A nanobody against a bacterial PIN domain protein

A lone tryptophan sits on a strand of the surface we are looking at, a patch that mixes hydrophobic side chains, charged ones and exposed backbone. It belongs to our target, a bacterial PIN domain-containing protein, and the binder is a nanobody.

Here is the target: MSKIFIDTNILVYCLDQNDLKKQSESRKRLTDLQEKETGVISTQVLQEFYVTAIKKLRVEPLLVKKILHSFENFEIVSVDVHLINEAIDCSILQQISFWDALIVVTAEKAKCQVLWTEDLNHDQVIRGMLVKNIFL

And here is the starting nanobody: QVQLQESGGGLVQAGGSLRLSCAASGYTEGIERTGWYRQAPGKEREFVAAISSSGNTDYADSVKGRFTISRDNAKNTVYLQMNSLKPEDTAVYYCAALVEIEEDLYQYWGQGTQVTVSS

This is the structural model for those sequences.
Amino acid sequence: MSKIFIDTNILVYCLDQNDLKKQSESRKRLTDLQEKETGVISTQVLQEFYVTAIKKLRVEPLLVKKILHSFENFEIVSVDVHLINEAIDCSILQQISFWDALIVVTAEKAKCQVLWTEDLNHDQVIRGMLVKNIFL
Amino acid sequence: QVQLQESGGGLVQAGGSLRLSCAASGYTEGIERTGWYRQAPGKEREFVAAISSSGNTDYADSVKGRFTISRDNAKNTVYLQMNSLKPEDTAVYYCAALVEIEEDLYQYWGQGTQVTVSS
Repeated sequence: MSKIFIDTNILVYCLDQNDLKKQSESRKRLTDLQEKETGVISTQVLQEFYVTAIKKLRVEPLLVKKILHSFENFEIVSVDVHLINEAIDCSILQQISFWDALIVVTAEKAKCQVLWTEDLNHDQVIRGMLVKNIFL
Repeated sequence: QVQLQESGGGLVQAGGSLRLSCAASGYTEGIERTGWYRQAPGKEREFVAAISSSGNTDYADSVKGRFTISRDNAKNTVYLQMNSLKPEDTAVYYCAALVEIEEDLYQYWGQGTQVTVSS
């Protein structure tokens, strides 16, 4: 089975009580990935999840920390200087934000075939990966 | 199950052209993306070009402007038109398809076709 990189917002929706449709879909899709062991995230995703959960969703920090342990079942890519340099190049060439570019090059390094995100266009191909917005 | 058969490889002089074909059979209705990758001796396999089921395309920087990917849905065939070929394009070219089967995603590979560009 092909590996799938999971953008931060999909993890955040699992906790979002203000959008129950996206919450339910995100929980279902992430459970399936964990069972199949095909989900990939990065240290960038973990950092963004923590900040968004406490600032936007007002979740208690120690509860967020406990939830982060459940994401350790995914393959986790550590962002290093080499990936940062590649993300800068990708951002310039693809005319996307640095943060989106870092997701793209990190997913490519992990050999993902699919990128789950809302921040790029659904059905776009970027660096050989298929972008999917799972909510469409 | 999807099977991919590449064709169209061969020997060509620098500056020449080749067209590769990737014919898909089996469960082709689930194909969401078809791409071309290449591997030169001693190098890692690298992305060349891809086309999604909606017709969106992307190319490696090294081939932009020289290569064009296209699809004939009636024949379940994806083409890679390679123009202005250079010796550094010499590689085995692989077709790959990303296929959705019952909400799971699978990558299928062809056997590869050799492209050799002589100076």

All the structures and binding effects that follow are computed, and none is measured in a laboratory. Numbering runs sequentially along each chain and follows no antibody scheme.

At the start, the nanobody's CDR1 places E32 and R33 near target K132 and Q113. CDR2 hydrogen-bonds to target D123, and CDR3 lies along the target's N-terminus. We compare each design with the template, meaning the best design so far, and begin with the starting nanobody in that role.

We first try D104F with Y106F, in CDR3, and the design ranks far worse. In the template, D104 forms a salt bridge with target K36, and both residues rest against target M1. The variant cannot be placed reliably, so we have no new contacts to read. Losing the salt bridge is a plausible cost, though the two substitutions are not separated.

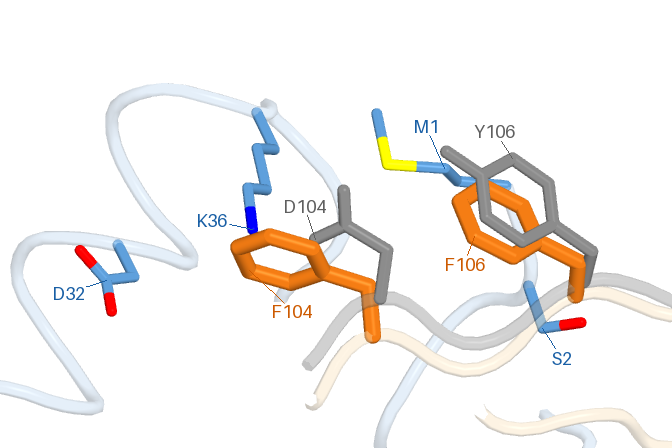
D104F and Y106F are laid onto the template's pose near M1, D32 and K36, with old side chains gray, new ones orange and target residues blue. These views use one predicted model apiece and draw its polar contacts as dashes; the description keeps to bonds found in a majority of the models.

R33S with N56K is predicted to strengthen binding. R33 hydrogen-bonds to target Q113 and the G128 backbone, whereas serine only grazes V125 and L130. At binder position 56, lysine trades a hydrogen bond to the target's D123 backbone for one to the H122 backbone, and lies against Q124. Either substitution could be responsible, and both enter the template.

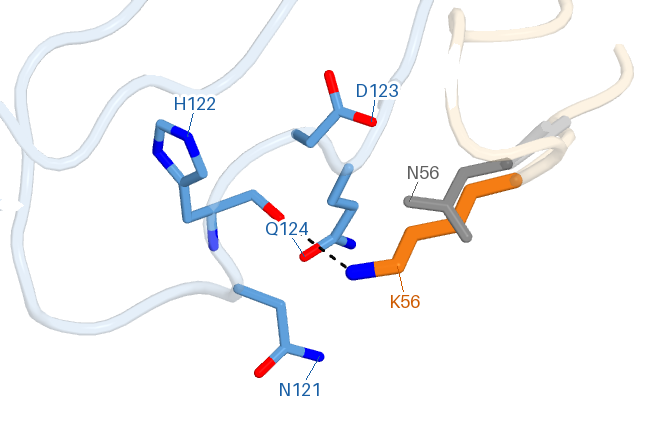
N56K is shown beside target H122, D123 and Q124.

With E32L and S33M in CDR1, predicted binding is improved. E32 has a salt bridge to target K132 but also sits near the like charge of D123; leucine gives up both and keeps the contact with L130. Methionine reaches across target V125, G128, M129 and L130, where serine hardly makes contact. Nonpolar side chains seem to suit this largely hydrophobic patch, and we carry the pair forward.

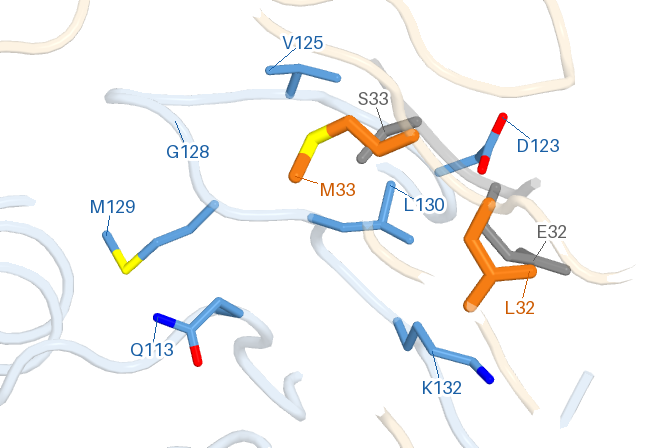
E32L and S33M are shown with target D123, V125, G128, M129, L130 and K132.

E100R and Y106R together rank worse, so the template stays. Binder E100 pairs with target K132, and arginine turns that attraction into a meeting of positive charges. Y106 leans on target M1, while R106 merely brushes S2. Either change could account for the drop.

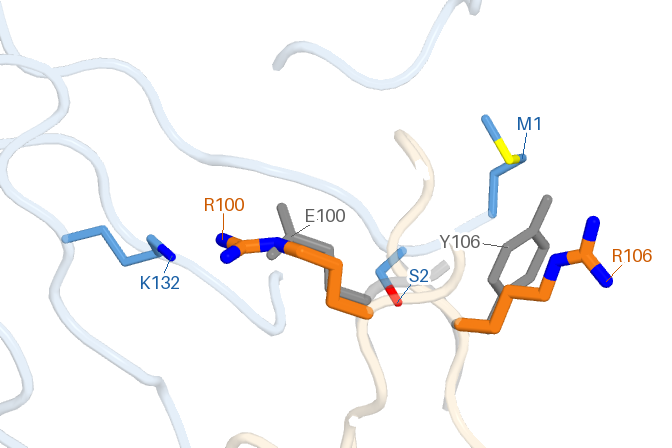
E100R and Y106R appear with target M1, S2 and K132.

E103L, on its own, is predicted to weaken binding. The glutamate only skims target K36, and leucine finds no lasting partner. Its neighbours shift, however: binder D104 and Y106 leave target M1, and L105 loses its backbone-to-backbone pairing with S2, though it gains other hydrogen bonds. The cost may therefore come from how the loop sits.

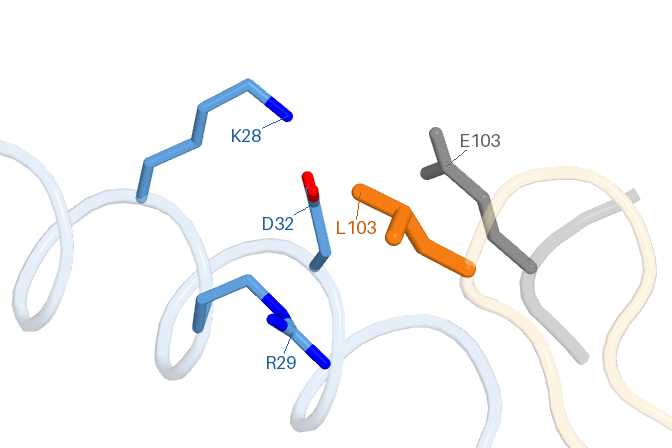
E103L is shown near target K28, R29 and D32.

S53T, in CDR2, leaves predicted binding about the same. Serine and threonine both make only glancing contact with target D123, so the extra methyl group apparently has little to do. Binder D58 gains a hydrogen bond to target Q94 without evident benefit, and we keep S53.

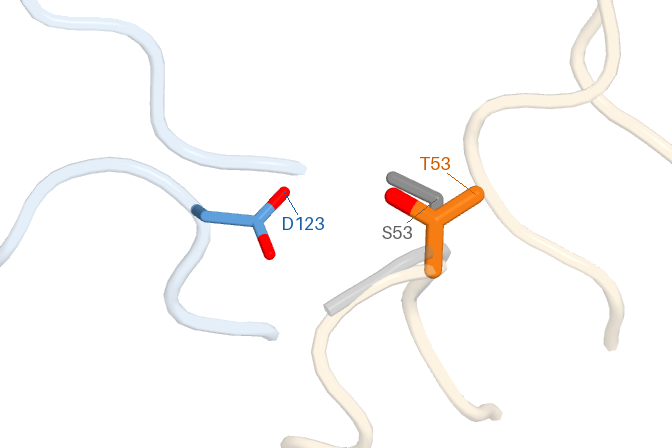
S53T is shown next to target D123.

Combining S53E with D104E makes the nanobody less likely to bind, by the model. Position 53 still hardly reaches target D123, but now brings an acid near an acid. D104 touches target M1 and forms a salt bridge with K36; the longer glutamate keeps only its packing against K36. So preserving a charge need not preserve a salt bridge. Neither substitution is kept.

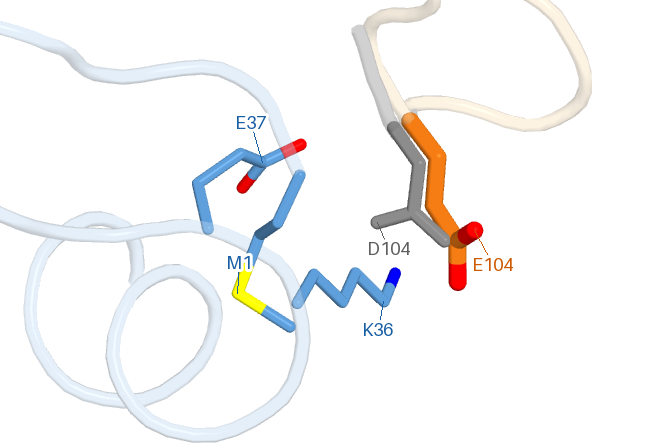
D104E appears with target M1, K36 and E37.

L105Y, in CDR3, ranks better. Leucine pairs its backbone with target S2 and rests on I4 and V114. Tyrosine does all of that and also reaches the tryptophan, W116, while binder L98 settles against target V114. The larger ring probably covers these strands more fully. Here a single substitution earns the credit, and Y105 joins the template.

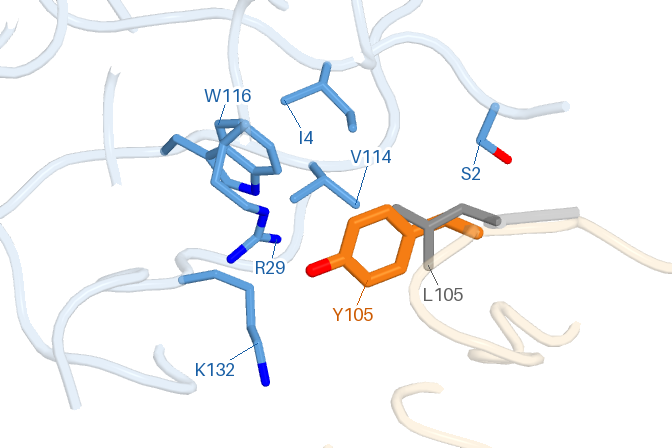
L105Y is shown among target S2, I4, V114 and W116.

Predicted binding is reduced by M33G with Y106F. Glycine has no side chain to replace methionine's contacts with target V125, G128, M129 and L130. Phenylalanine lies against target M1 just as tyrosine does, which makes the uncovered patch at binder position 33 the likelier cause. The template is unchanged.

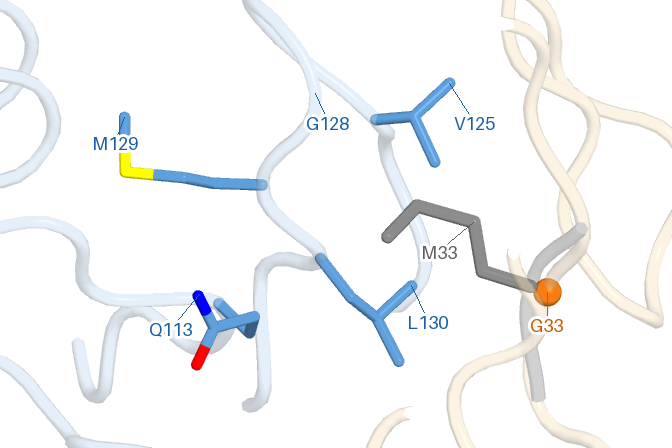
M33G is shown with target V125, G128, M129 and L130.

Y105V gives a design that ranks worse. Valine retains the backbone pairing with target S2 and the contact with V114, but falls short of I4 and W116. Binder L98 also loses target V114. A short, branched side chain seems too small for this surface, and the tyrosine stays.

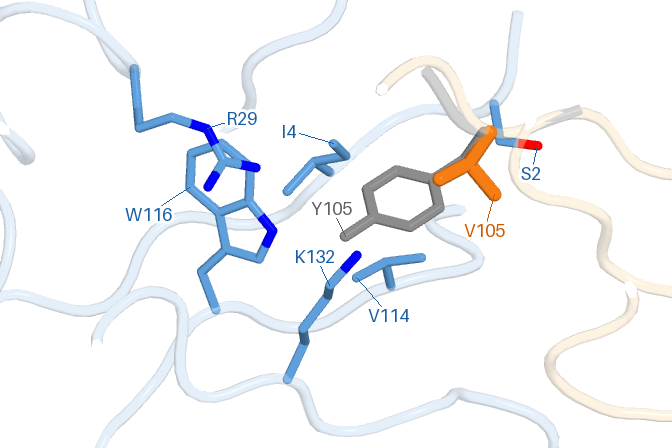
Y105V appears with target S2, I4, V114 and W116.

E103R with Y105W is predicted to weaken binding greatly. Where E103 just brushes target K28, arginine forms a salt bridge with E25 but approaches the positive R29. Tryptophan touches the same target residues as tyrosine, and farther off, binder S52 loses its hydrogen bond to the target's D123 backbone. These contacts do not readily explain so large a fall. We keep neither substitution.

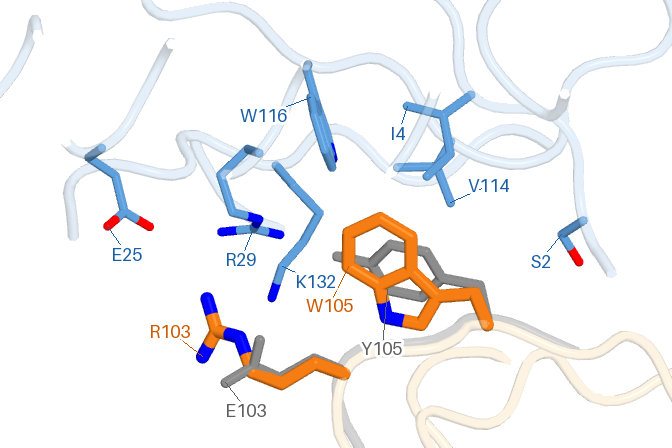
E103R and Y105W are shown with target I4, E25, R29, V114 and W116.

With M33F and Y105M, the design is much less likely to bind, by the model. Phenylalanine meets the same target residues as M33. At binder position 105, methionine holds target S2 and V114 but loses I4 and W116. The bond from binder S52 to target D123 goes too, as does the contact of L98 with target V114. Thinner packing at 105, an awkward ring at 33, or both may be responsible, and the template stands.

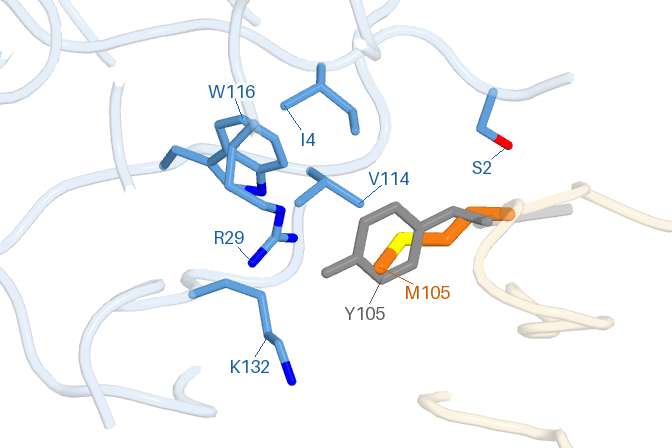
Y105M is shown beside target S2, I4, V114 and W116.

S52G with E103R ranks about level with the template, which we retain. Glycine gives up serine's hydrogen bond to the target's D123 backbone, arginine puts a like charge by target K28, and binder Y105 slips off W116. All this is tolerated. Since E103R does no evident harm in this pairing, suspicion for the earlier fall shifts toward Y105W, although the arginine sits differently in the two designs.

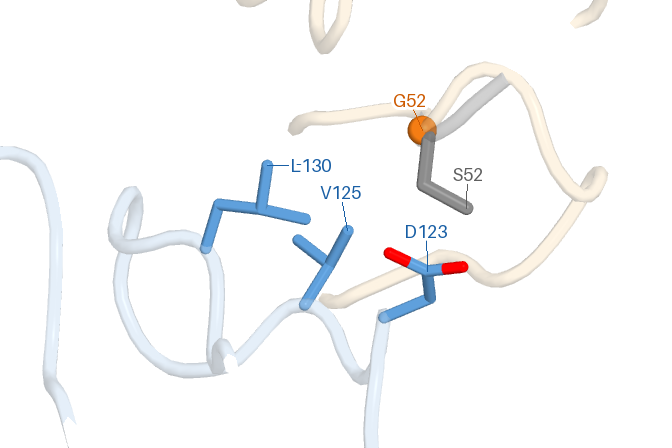
S52G appears with target D123, V125 and L130.

L32I and L98I, each exchanging leucine for its isomer, reduce predicted binding. Position 32 still touches target L130. L98 spans target Q113, V114 and L130, while isoleucine keeps only Q113, and new salt bridges from binder E100 and E103 do not make up the difference. Branching closer to the backbone may cost position 98 its reach. Both leucines remain.

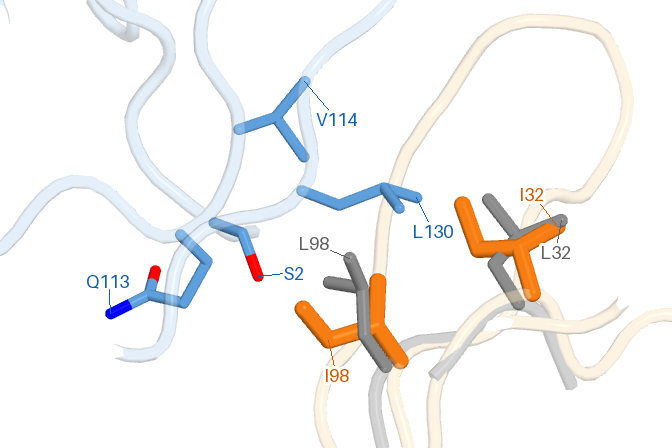
L32I and L98I are shown with target Q113, V114 and L130.

The design carrying K56G and Y105D ranks worse and is set aside. Glycine loses lysine's hydrogen bond to the target's H122 backbone. Aspartate gains a salt bridge with target K132 but leaves I4 and W116. A charge pair may be a poor exchange for the ring's packing, though K56G could share the cost.

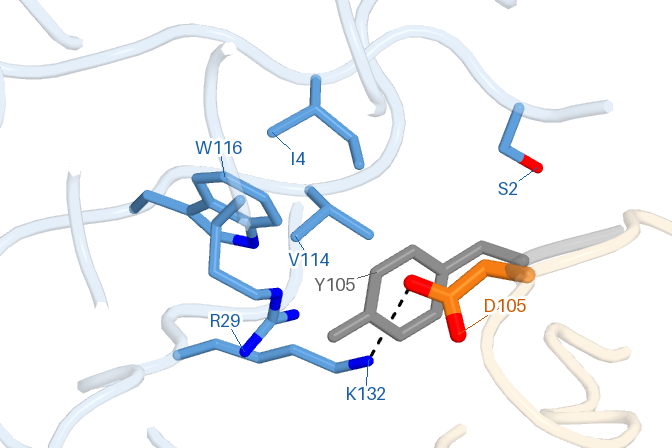
Y105D is shown among target S2, I4, V114, W116 and K132.

S54F with K56Y, in CDR2, is predicted to weaken binding. Phenylalanine presses on target D123, which serine scarcely reaches. Tyrosine lies against target D123 and Q124, and lysine's bond to the H122 backbone is gone. Covering a carboxylate with rings may deprive it of water without supplying a partner. We stay with the template.

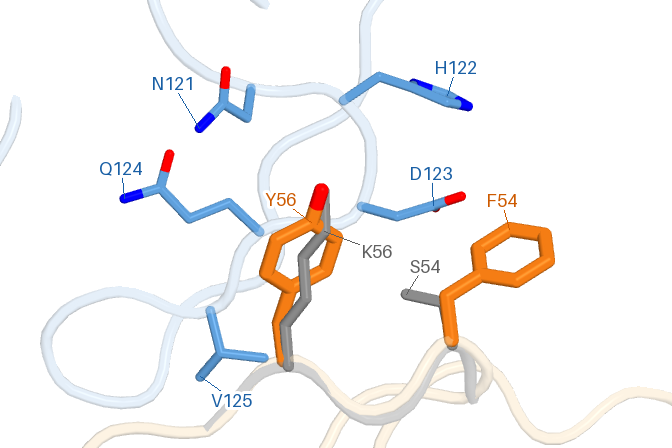
S54F and K56Y appear with target H122, D123 and Q124.

For M33D with D104P, predicted binding is sharply reduced. No dependable placement emerges, so we can only reason from the template. Aspartate would put a charge where methionine covers target V125 and L130. Proline would remove the salt bridge to target K36 and constrain the CDR3 backbone. Neither goes forward.

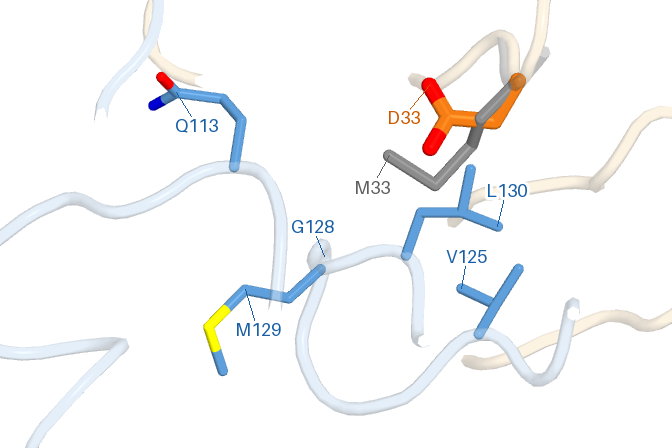
M33D is laid onto the template's pose near target V125, G128, M129 and L130.

S52N with K56N leaves predicted binding essentially unchanged. N52 keeps serine's bond to the target's D123 backbone, adds one to its side chain and touches V125. N56 bonds to the D123 backbone where lysine uses that of H122. Elsewhere, binder Y105 again loses target W116, so that contact alone may not explain the tyrosine's advantage. The template holds.

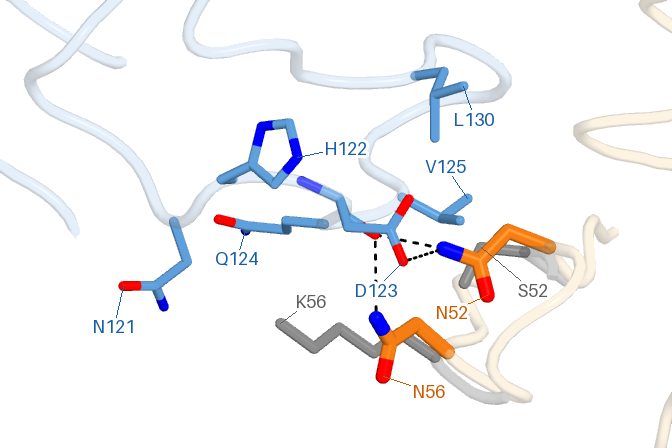
S52N and K56N are shown with target H122, D123, Q124 and V125.

The best design overall is the template carrying E32L, R33M, N56K and L105Y, with position 33 reached by way of serine. It ranks far better than the start, and its interface is predicted with confidence.

Here is its sequence: QVQLQESGGGLVQAGGSLRLSCAASGYTEGILMTGWYRQAPGKEREFVAAISSSGKTDYADSVKGRFTISRDNAKNTVYLQMNSLKPEDTAVYYCAALVEIEEDYYQYWGQGTQVTVSS

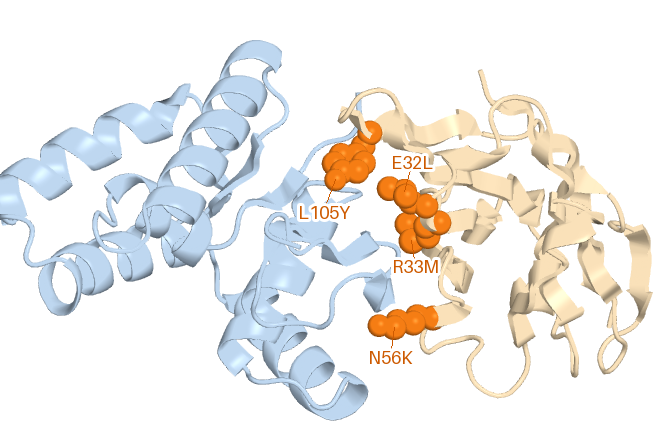
The whole final complex is shown with the target pale blue, the binder pale orange and the side chains that differ from the start as orange spheres.

So what does this target want from a binder? The predictions favor nonpolar cover for its strands. Binder M33 lies across target V125, G128, M129 and L130, with L32 alongside and L98 bridging to V114. At binder position 105 they favor tyrosine, its backbone paired with target S2 and its ring over I4, V114 and W116. This is the clearest preference, because leucine and valine each rank below it in single comparisons.

Around that core, the predictions favor polar partners: aspartate at binder position 104 for target K36, and hydrogen-bonding side chains in CDR2 for the backbone of target H122 and D123, with some freedom at binder positions 52, 53 and 56. Binder Y106 covers target M1. Binder F47, D58 and Q107 also contribute contacts, though no design tests them.

The predictions disfavor designs that put glycine or an acid at 33, shrink 105, replace D104, face target K132 with arginine, or crowd target D123 with rings. Extra bulk is no safe choice either, since the designs with F33 or W105 rank far worse. Most of these warnings come from paired substitutions, so they apply most firmly to the combinations we have seen.